Designing a helical minibinder for a Neolewinella HD domain-containing protein

The site on this HD domain-containing protein from Neolewinella poses a problem of mixed chemistry. Its loops and helices place acidic and basic side chains near exposed aromatic rings. A binder must complement both charges and cover nonpolar surface without burying polar groups that then lack partners.

Target sequence: MTFNPDLVQKAWLLAATYHEGQRYYTAVEGESLPYLTHLGAVLNEAQNALHYDRSLNPKLMLLCAILHDSLEDTAMTVETLKTTVGNKVLAGVQALTKDESLPTKREQMEDSINRILEQPREIAAVKLCDRICNISSAPPSYWTKEKKDAYREEARYILERLGPSCGYLRKRLAEKIEKY

Starting binder sequence: RKGRKVTTKPPLTEAQADAAEDQLEELAEEAAEASGSGGSKKKFEVLRKLGSELRKFVRQLKKGAPVTEAELAAFSKKVEEYAAFVDELVAEQ

Predicted complex (target, then binder):
């Protein structure tokens, strides 16, 4: 067995350390949960995807799911990530990380999707897991209809571009978008 | 276009941070559009960097990151500078 559960645990503890103090806000204004709750939800989606698609690489999938926001949202460095989990996971997390030098959210999303598609399909699957988790809750109560509709359309775009990476997750995201 | 009202006070709630992020995105789009009309490349590059920095700060606030009074004051000042700089770039069209 080449899968190492101790490495996954190490990555989890590292993510918990670097995300400490961060909140994940629910649809109810002012209501939040520790950010680790979101990472746990993404990890759970990834575990289920591995069950239904046995050709996915568990090490790559789980480590990228745990660490997917580490470069974007924390002080974690490329060097720390590389030395902890290796170049292959680092490349996946980098593809999942938006390029802040691009001027608009639209360009940042398009660029990230293009880079994700250059990686092993597990990286696209992680993005699908993340979006499934984010769209599973009702939109924030203070959002306008226009903002809600734009979010749904962005999710449809992600589904179109990345859905072929995993049929199980494709179906799940499509169902969540329909209910949103 | 007449001068715009941009929120210069630090956001205190999730909804306020979300609205601030929207305003910063709108300014970034205006700057990019104005630059495409023959505006200074160097001015746009400075604006792009400042806009990116401000959006990153707001994103951290949305995640509940602790911030100092000094950081909030610096944010407010930079938002004023950013908005003024964008207005200047747009006016050069």
């Amino acid at each position: 067995m080449t899968f190492n559960p101790d490495l996954v645990q190490k990555a989890w503890l590292l993510a918990a350390t670097y995300h400490e103090g961060q909140r994940y806000y629910t649809a109810v204004e002012g209501e939040s949960l520790p950010y680790l709750t979101h990472l746990g939800a993404v990890l759970n989606e990834a575990q289920n995807a591995l069950h239904y698609d046995r050709s996915l690489n568990p090490k790559l999938m789980l480590l990228c799911a745990i660490l997917h926001d580490s470069l974007e949202d924390t002080a974690m460095t490329v060097e720390t990530l590389k030395t902890t989990v290796g170049n292959k996971v680092l490349a996946g997390v980098q593809a999942l990380t938006k390029d802040e030098s691009l001027p608009t959210k639209r360009e940042q999303m398009e660029d990230s999707i293009n880079r994700i598609l250059e990686q092993p399909r597990e990286i696209a699957a992680v993005k699908l897991c993340d979006r499934i988790c984010n769209i599973s809750s009702a939109p924030p109560s203070y959002w306008t209809k226009e903002k809600k509709d734009a979010y749904r359309e962005e999710a449809r775009y992600i589904l179109e571009r990345l859905g072929p990476s995993c049929g199980y997750l494709r179906k799940r995201l499509a169902e969540k978008i329909e209910k949103y | 276009r007449k001068g715009r009202k941009v929120t210069t006070k630090p956001p205190l709630t999730e909804a306020q941070a979300d609205a601030a992020e929207d305003q910063l995105e709108e300014l970034a789009e205006e700057a990019a559009e104005a630059s495409g009309s023959g505006g200074s490349k160097k001015k746009f590059e400075v604006l792009r960097k400042l806009g990116s920095e401000l959006r990153k700060f707001v994103r951290q606030l949305k995640k509940g990151a602790p911030v100092t009074e000094a950081e909030l004051a610096a944010f407010s000042k930079k938002v004023e500078e950013y908005a003024a700089f964008v207005d200047e770039l747009v006016a050069e069209q």

The binder presents two helices to this site. All structures and outcomes here are model predictions, with no experimental test behind them. Each variant is built on, and compared with, the current lead, which at first is the starting binder. Substitutions always refer to the binder.

1. The first variant changes E to M at position 21 and K to Y at position 62. E21 forms a salt bridge with target K105, while K62 only grazes target Y25. The variant ranks far worse and cannot be placed reliably on the target. Losing the charge pair is a plausible cause, though the tyrosine may contribute.

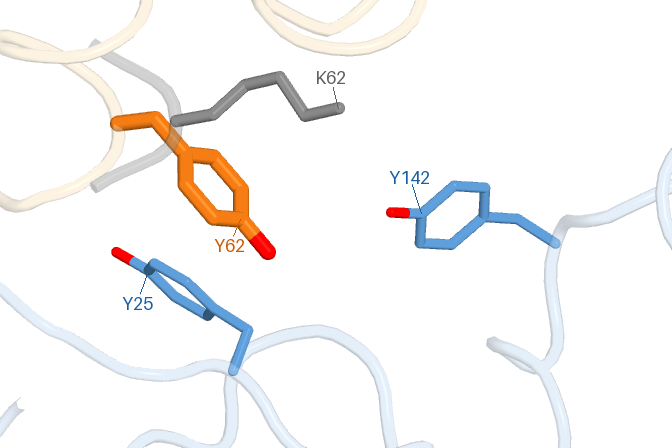
K to Y at position 62 near target Y25 and Y142, overlaid on the earlier pose, with the old side chain gray, the new one orange and target residues blue. Dashes in these pictures mark polar contacts in a single prediction; the discussion ignores those that don't recur across predictions.

2. D to W at position 22 accompanies Q to T at position 60. D22 pairs with target K147, and Q60 brushes target Q22, E72 and D73. Predicted affinity is lower. W22 lies against target E146, K147 and A150, while T60 makes no lasting contact. The added surface may not repay the lost salt bridge, especially as binder E26 now sits near the like-charged target E146.

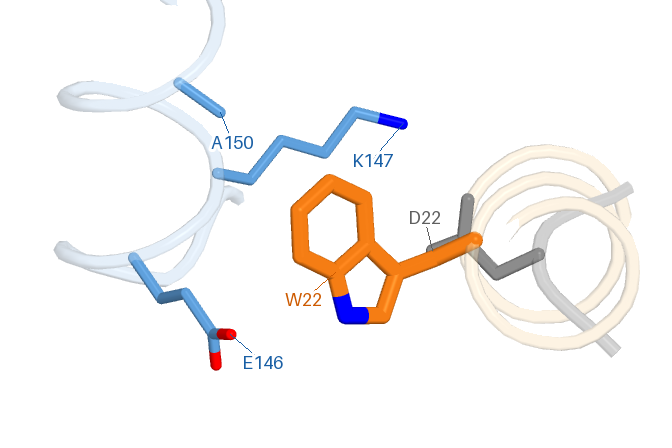
D to W at position 22, with target E146, K147 and A150.

3. Four substitutions come together: E to F at position 21, Q to E at 23, E to K at 29 and A to S at 34. E21 pairs with target K105 and E29 rests against target T104; the other two have no stable contact. The set is computed to be strongly unfavorable, and its binding mode is uncertain. Removing two acids and adding a lysine probably suits this basic stretch of the target poorly.

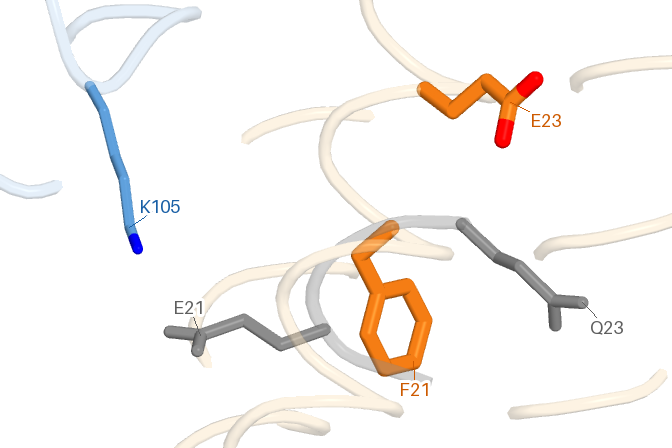
E to F at position 21 and Q to E at 23, overlaid on the earlier pose near target K105.

4. This variant takes A to G at position 15, R to K at 55, R to L at 59 and Q to M at 60. A15 touches target Y142, R59 bridges target D73 and E100, and R55 and Q60 make only glancing contacts. It is predicted to bind much worse. No dependable complex emerges. Leucine cannot replace the two salt bridges, and glycine may loosen the first helix, but these effects cannot be separated.

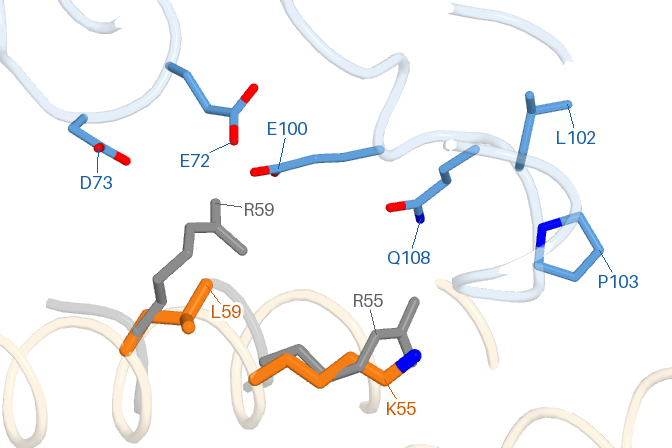
R to K at position 55 and R to L at 59, with target E72, D73, E100, L102, P103 and Q108.

5. D to E at position 18 is combined with R to L at position 59. D18 contacts target Y142, hydrogen-bonds to W143 and pairs with K147; R59 engages target D73 and E100. The variant ranks worse, with no trustworthy placement. The missing arginine is again a suspect, although the longer acid could also misalign the contacts at position 18.

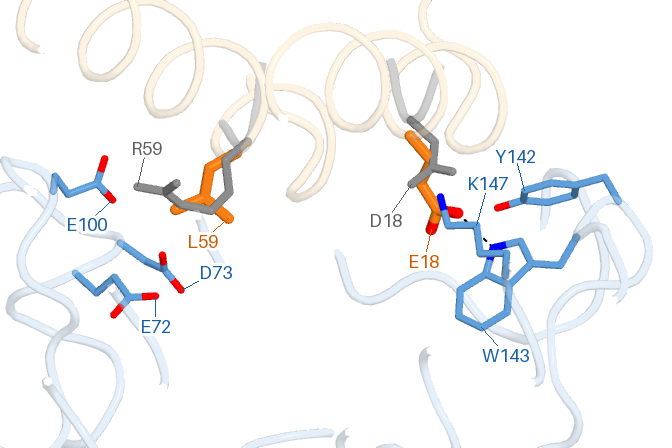
D to E at position 18 and R to L at 59, with target D73, E100, Y142, W143 and K147.

6. The only substitution is E to K at position 25, where the glutamate lies against target K105. Predicted affinity falls, and the binding geometry is unresolved. A positive charge beside the target's lysine probably introduces repulsion.

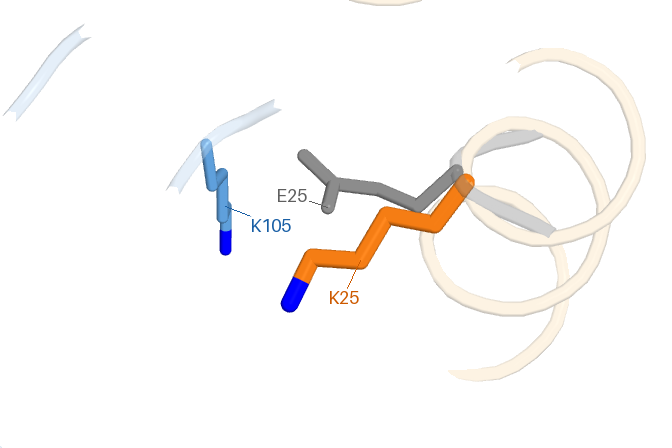
E to K at position 25, overlaid on the earlier pose beside target K105.

7. P to Y at position 11 joins E to Y at position 14. P11 has no persistent contact, while E14 touches target Y25 and Y142 and hydrogen-bonds to the latter. The modelled interaction gets much stronger, and this variant becomes the current lead. Y14 rests against target Y25, Y11 has no steady partner, and binder E29 gains a salt bridge with target R106. Contact between aromatic rings is a likely benefit, though replacing proline could also alter the start of the helix.

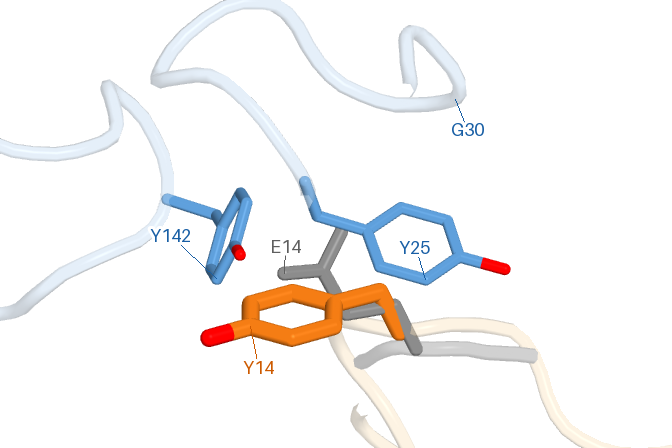
E to Y at position 14, with target Y25, G30 and Y142.

8. Next comes K to L at position 63. In the current lead, K63 touches target Q22, hydrogen-bonds to Y35, pairs with D73 and forms a backbone hydrogen bond with R23. The variant is predicted to bind better, so the leucine is carried forward. L63 keeps the backbone bond and nestles against target Q22, Y35 and D73. A snug nonpolar fit seems worth more here than a salt bridge, which must repay the cost of stripping water from two charges.

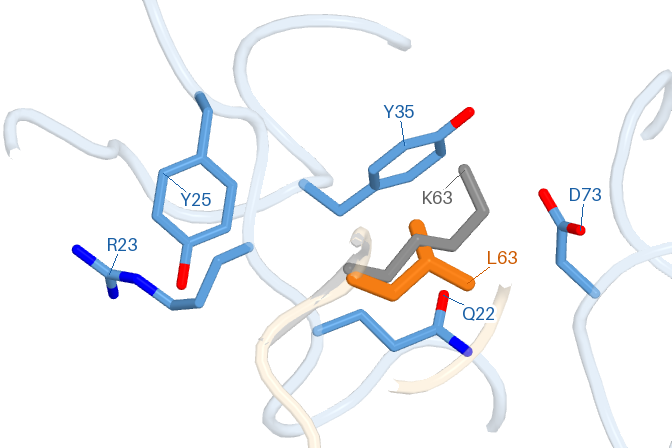
K to L at position 63, with target Q22, R23, Y25, Y35 and D73.

9. Y to R at position 14 replaces the ring lying against target Y25. Predicted affinity is much lower. R14 still reaches that tyrosine, but binder D18 shifts toward target Y142 and loses its salt bridge with K147. This single substitution supports the value of Y14, whose neutral ring probably suits the aromatic neighbor better than a flexible, charged chain does.

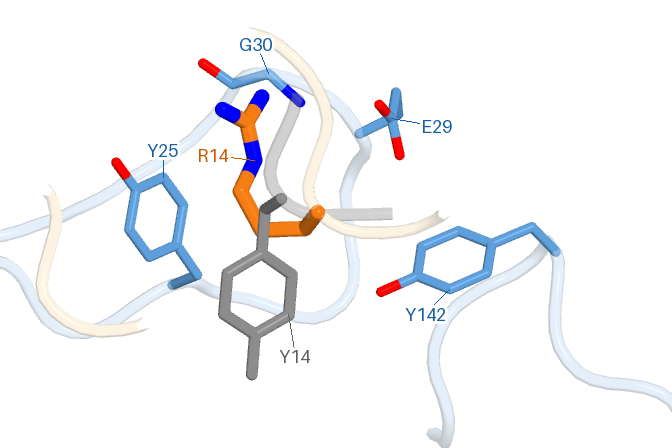
Y to R at position 14, with target Y25, E29, G30 and Y142.

10. The substitutions are E to W at position 21, E to T at 25, A to G at 28 and L to F at 63. E21, E25 and A28 cover target T104 and K105, while L63 sits among target Q22, Y35 and D73. The variant ranks far worse and has no well-defined docking. Lost acids, a more flexible helix and crowding by phenylalanine are all possible causes.

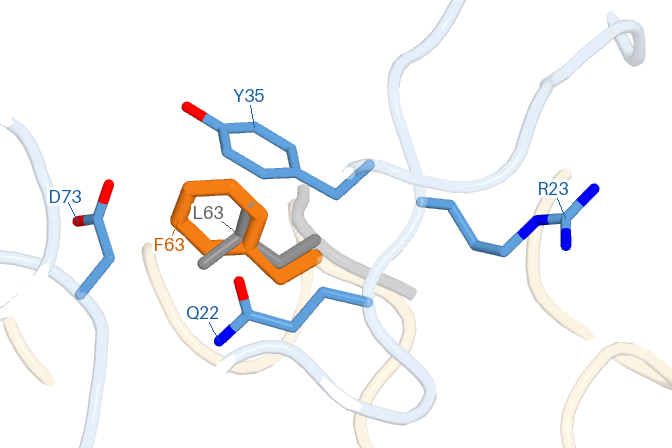
L to F at position 63, with target Q22, R23, Y35 and D73.

11. L to Q at position 63 is paired with G to R at position 64. L63 contacts target Q22, Y35, D73 and the R23 backbone; G64, in a loop, skims target R23 and Y25. The modelled interaction gets much weaker. Q63 hydrogen-bonds to target D73 but loses the Y35 contact and the backbone bond, while R64 remains peripheral. The leucine's fit may be missed, or the loop may need glycine's flexibility.

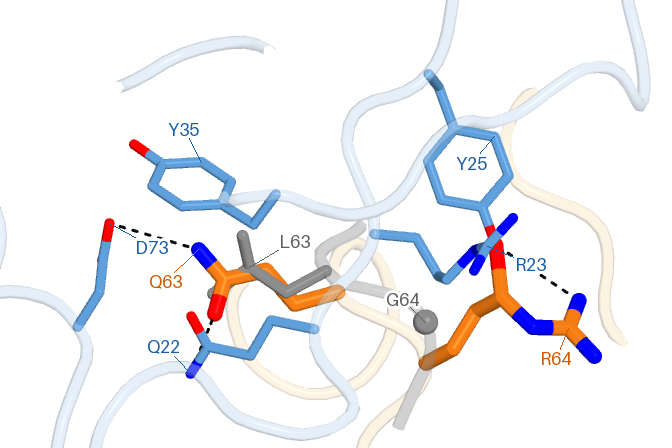
L to Q at position 63 and G to R at 64, with target Q22, R23, Y25, Y35 and D73.

12. This variant carries E to R at position 25 and A to S at position 28. Both original residues touch target T104, and E25 also contacts K105 and hydrogen-bonds to its backbone. The pair is computed to be unfavorable. S28 gains a hydrogen bond to the target P103 backbone, but R25 keeps only the contact with K105, without the bond. As with lysine at position 25, positive charge is the likely problem.

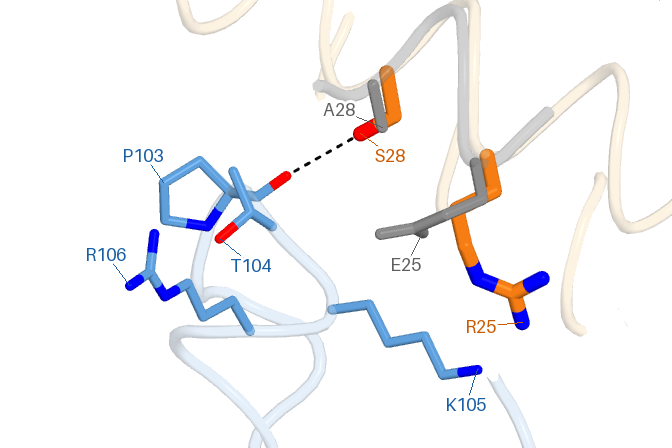
E to R at position 25 and A to S at 28, with target P103, T104, K105 and R106.

13. S to Q at position 52 lengthens a side chain that hydrogen-bonds to target E100. Predicted affinity is essentially unchanged, and the current lead stays. Q52 lies along that glutamate and bonds to its backbone, apparently trading one polar contact for a comparable one.

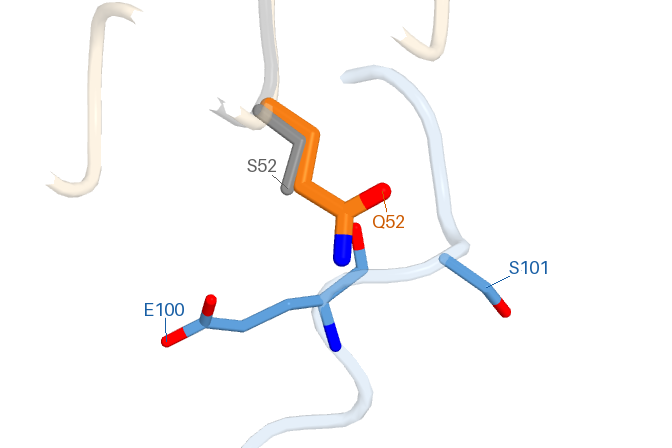
S to Q at position 52, with target E100 and S101.

14. E to P at position 29 replaces a binder residue that touches target T104 and pairs with R106. The variant is predicted to bind worse. P29 holds no stable contact, and binder F44 and R48 slip off target P103. Proline lacks the amide hydrogen that a helix needs, so distortion may matter more than the lost charge.

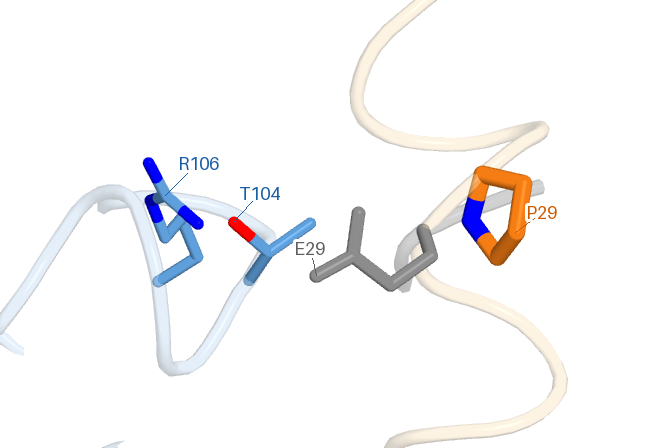
E to P at position 29, with target T104 and R106.

15. D to N at position 22 comes with R to I at position 48. D22 pairs with target K147, and R48 rests against target S101 and P103. The variant ranks about the same and is not adopted. N22 hydrogen-bonds to target K147, and I48 covers the same residues as the arginine. Neither charge appears essential, although opposing effects could cancel.

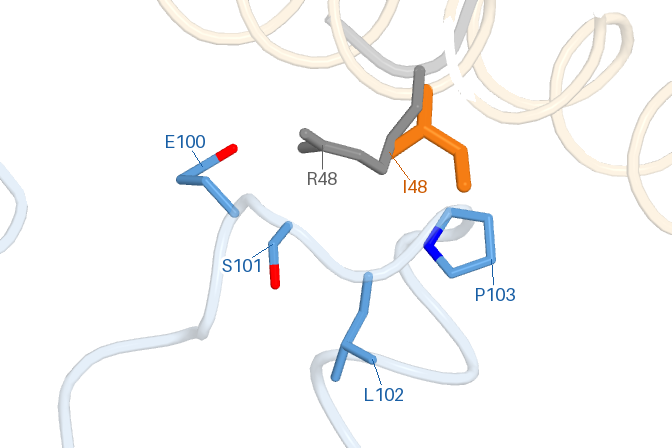
R to I at position 48, with target E100, S101, L102 and P103.

16. D to N at position 18 and E to M at position 21 neutralize two acids. D18 engages target W143 and K147, while E21 pairs with target K105. Predicted affinity drops sharply, and no reliable bound arrangement is found. Losing both salt bridges probably leaves the first helix poorly anchored.

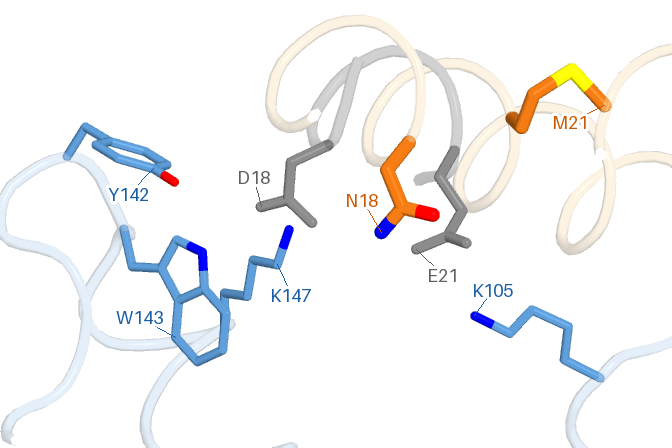
D to N at position 18 and E to M at 21, overlaid on the earlier pose near target K105, Y142, W143 and K147.

17. This variant combines A to V at position 15, E to I at 29, A to Q at 32 and S to Q at 52. A15 touches target Y142, binder E29 contacts target T104 and R106, A32 grazes target P103, T104 and E107, and S52 bonds to target E100. It ranks better and becomes the current lead. V15 keeps the Y142 contact, Q32 hydrogen-bonds to target E107, Q52 lies along E100, and I29 makes little contact. Binder Y11 now reaches target E29 and G30. The new contacts may outweigh the lost R106 salt bridge, but no single substitution can take the credit.

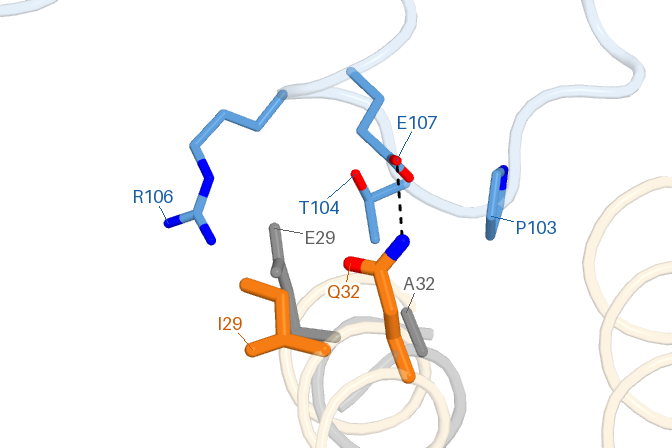
A to Q at position 32 and E to I at 29, with target P103, T104, R106 and E107.

That last variant is the best design overall. It carries Y11, Y14, V15, I29, Q32, Q52 and L63, has a confidently modelled interface, and is predicted to bind far better than the starting binder.

Final binder sequence: RKGRKVTTKPYLTYVQADAAEDQLEELAIEAQEASGSGGSKKKFEVLRKLGQELRKFVRQLKLGAPVTEAELAAFSKKVEEYAAFVDELVAEQ

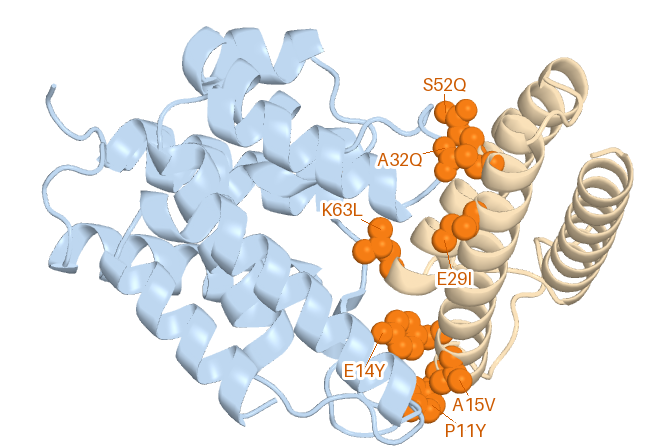
The final complex, with the target pale blue, the binder pale orange and side chains that differ from the start as orange spheres.

For this target, the predictions favor an acidic face on the binder's first helix, with D18 and E21 pairing with target K147 and K105, and E25 bonding to the backbone of target K105 and R106. On the second helix, they favor R59 between target D73 and E100. The evidence for positions 18, 21 and 59 comes only from combined substitutions.

Around these charges, the predictions favor tyrosine at position 14 against target Y25, leucine at 63 against target Y35, and a small nonpolar residue at 15 against target Y142. Positions 22, 48 and 52 appear more tolerant, and position 29 need not be acidic. The models argue against positive charge at 25, arginine at 14, proline at 29, and giving up the acids at 18 and 21.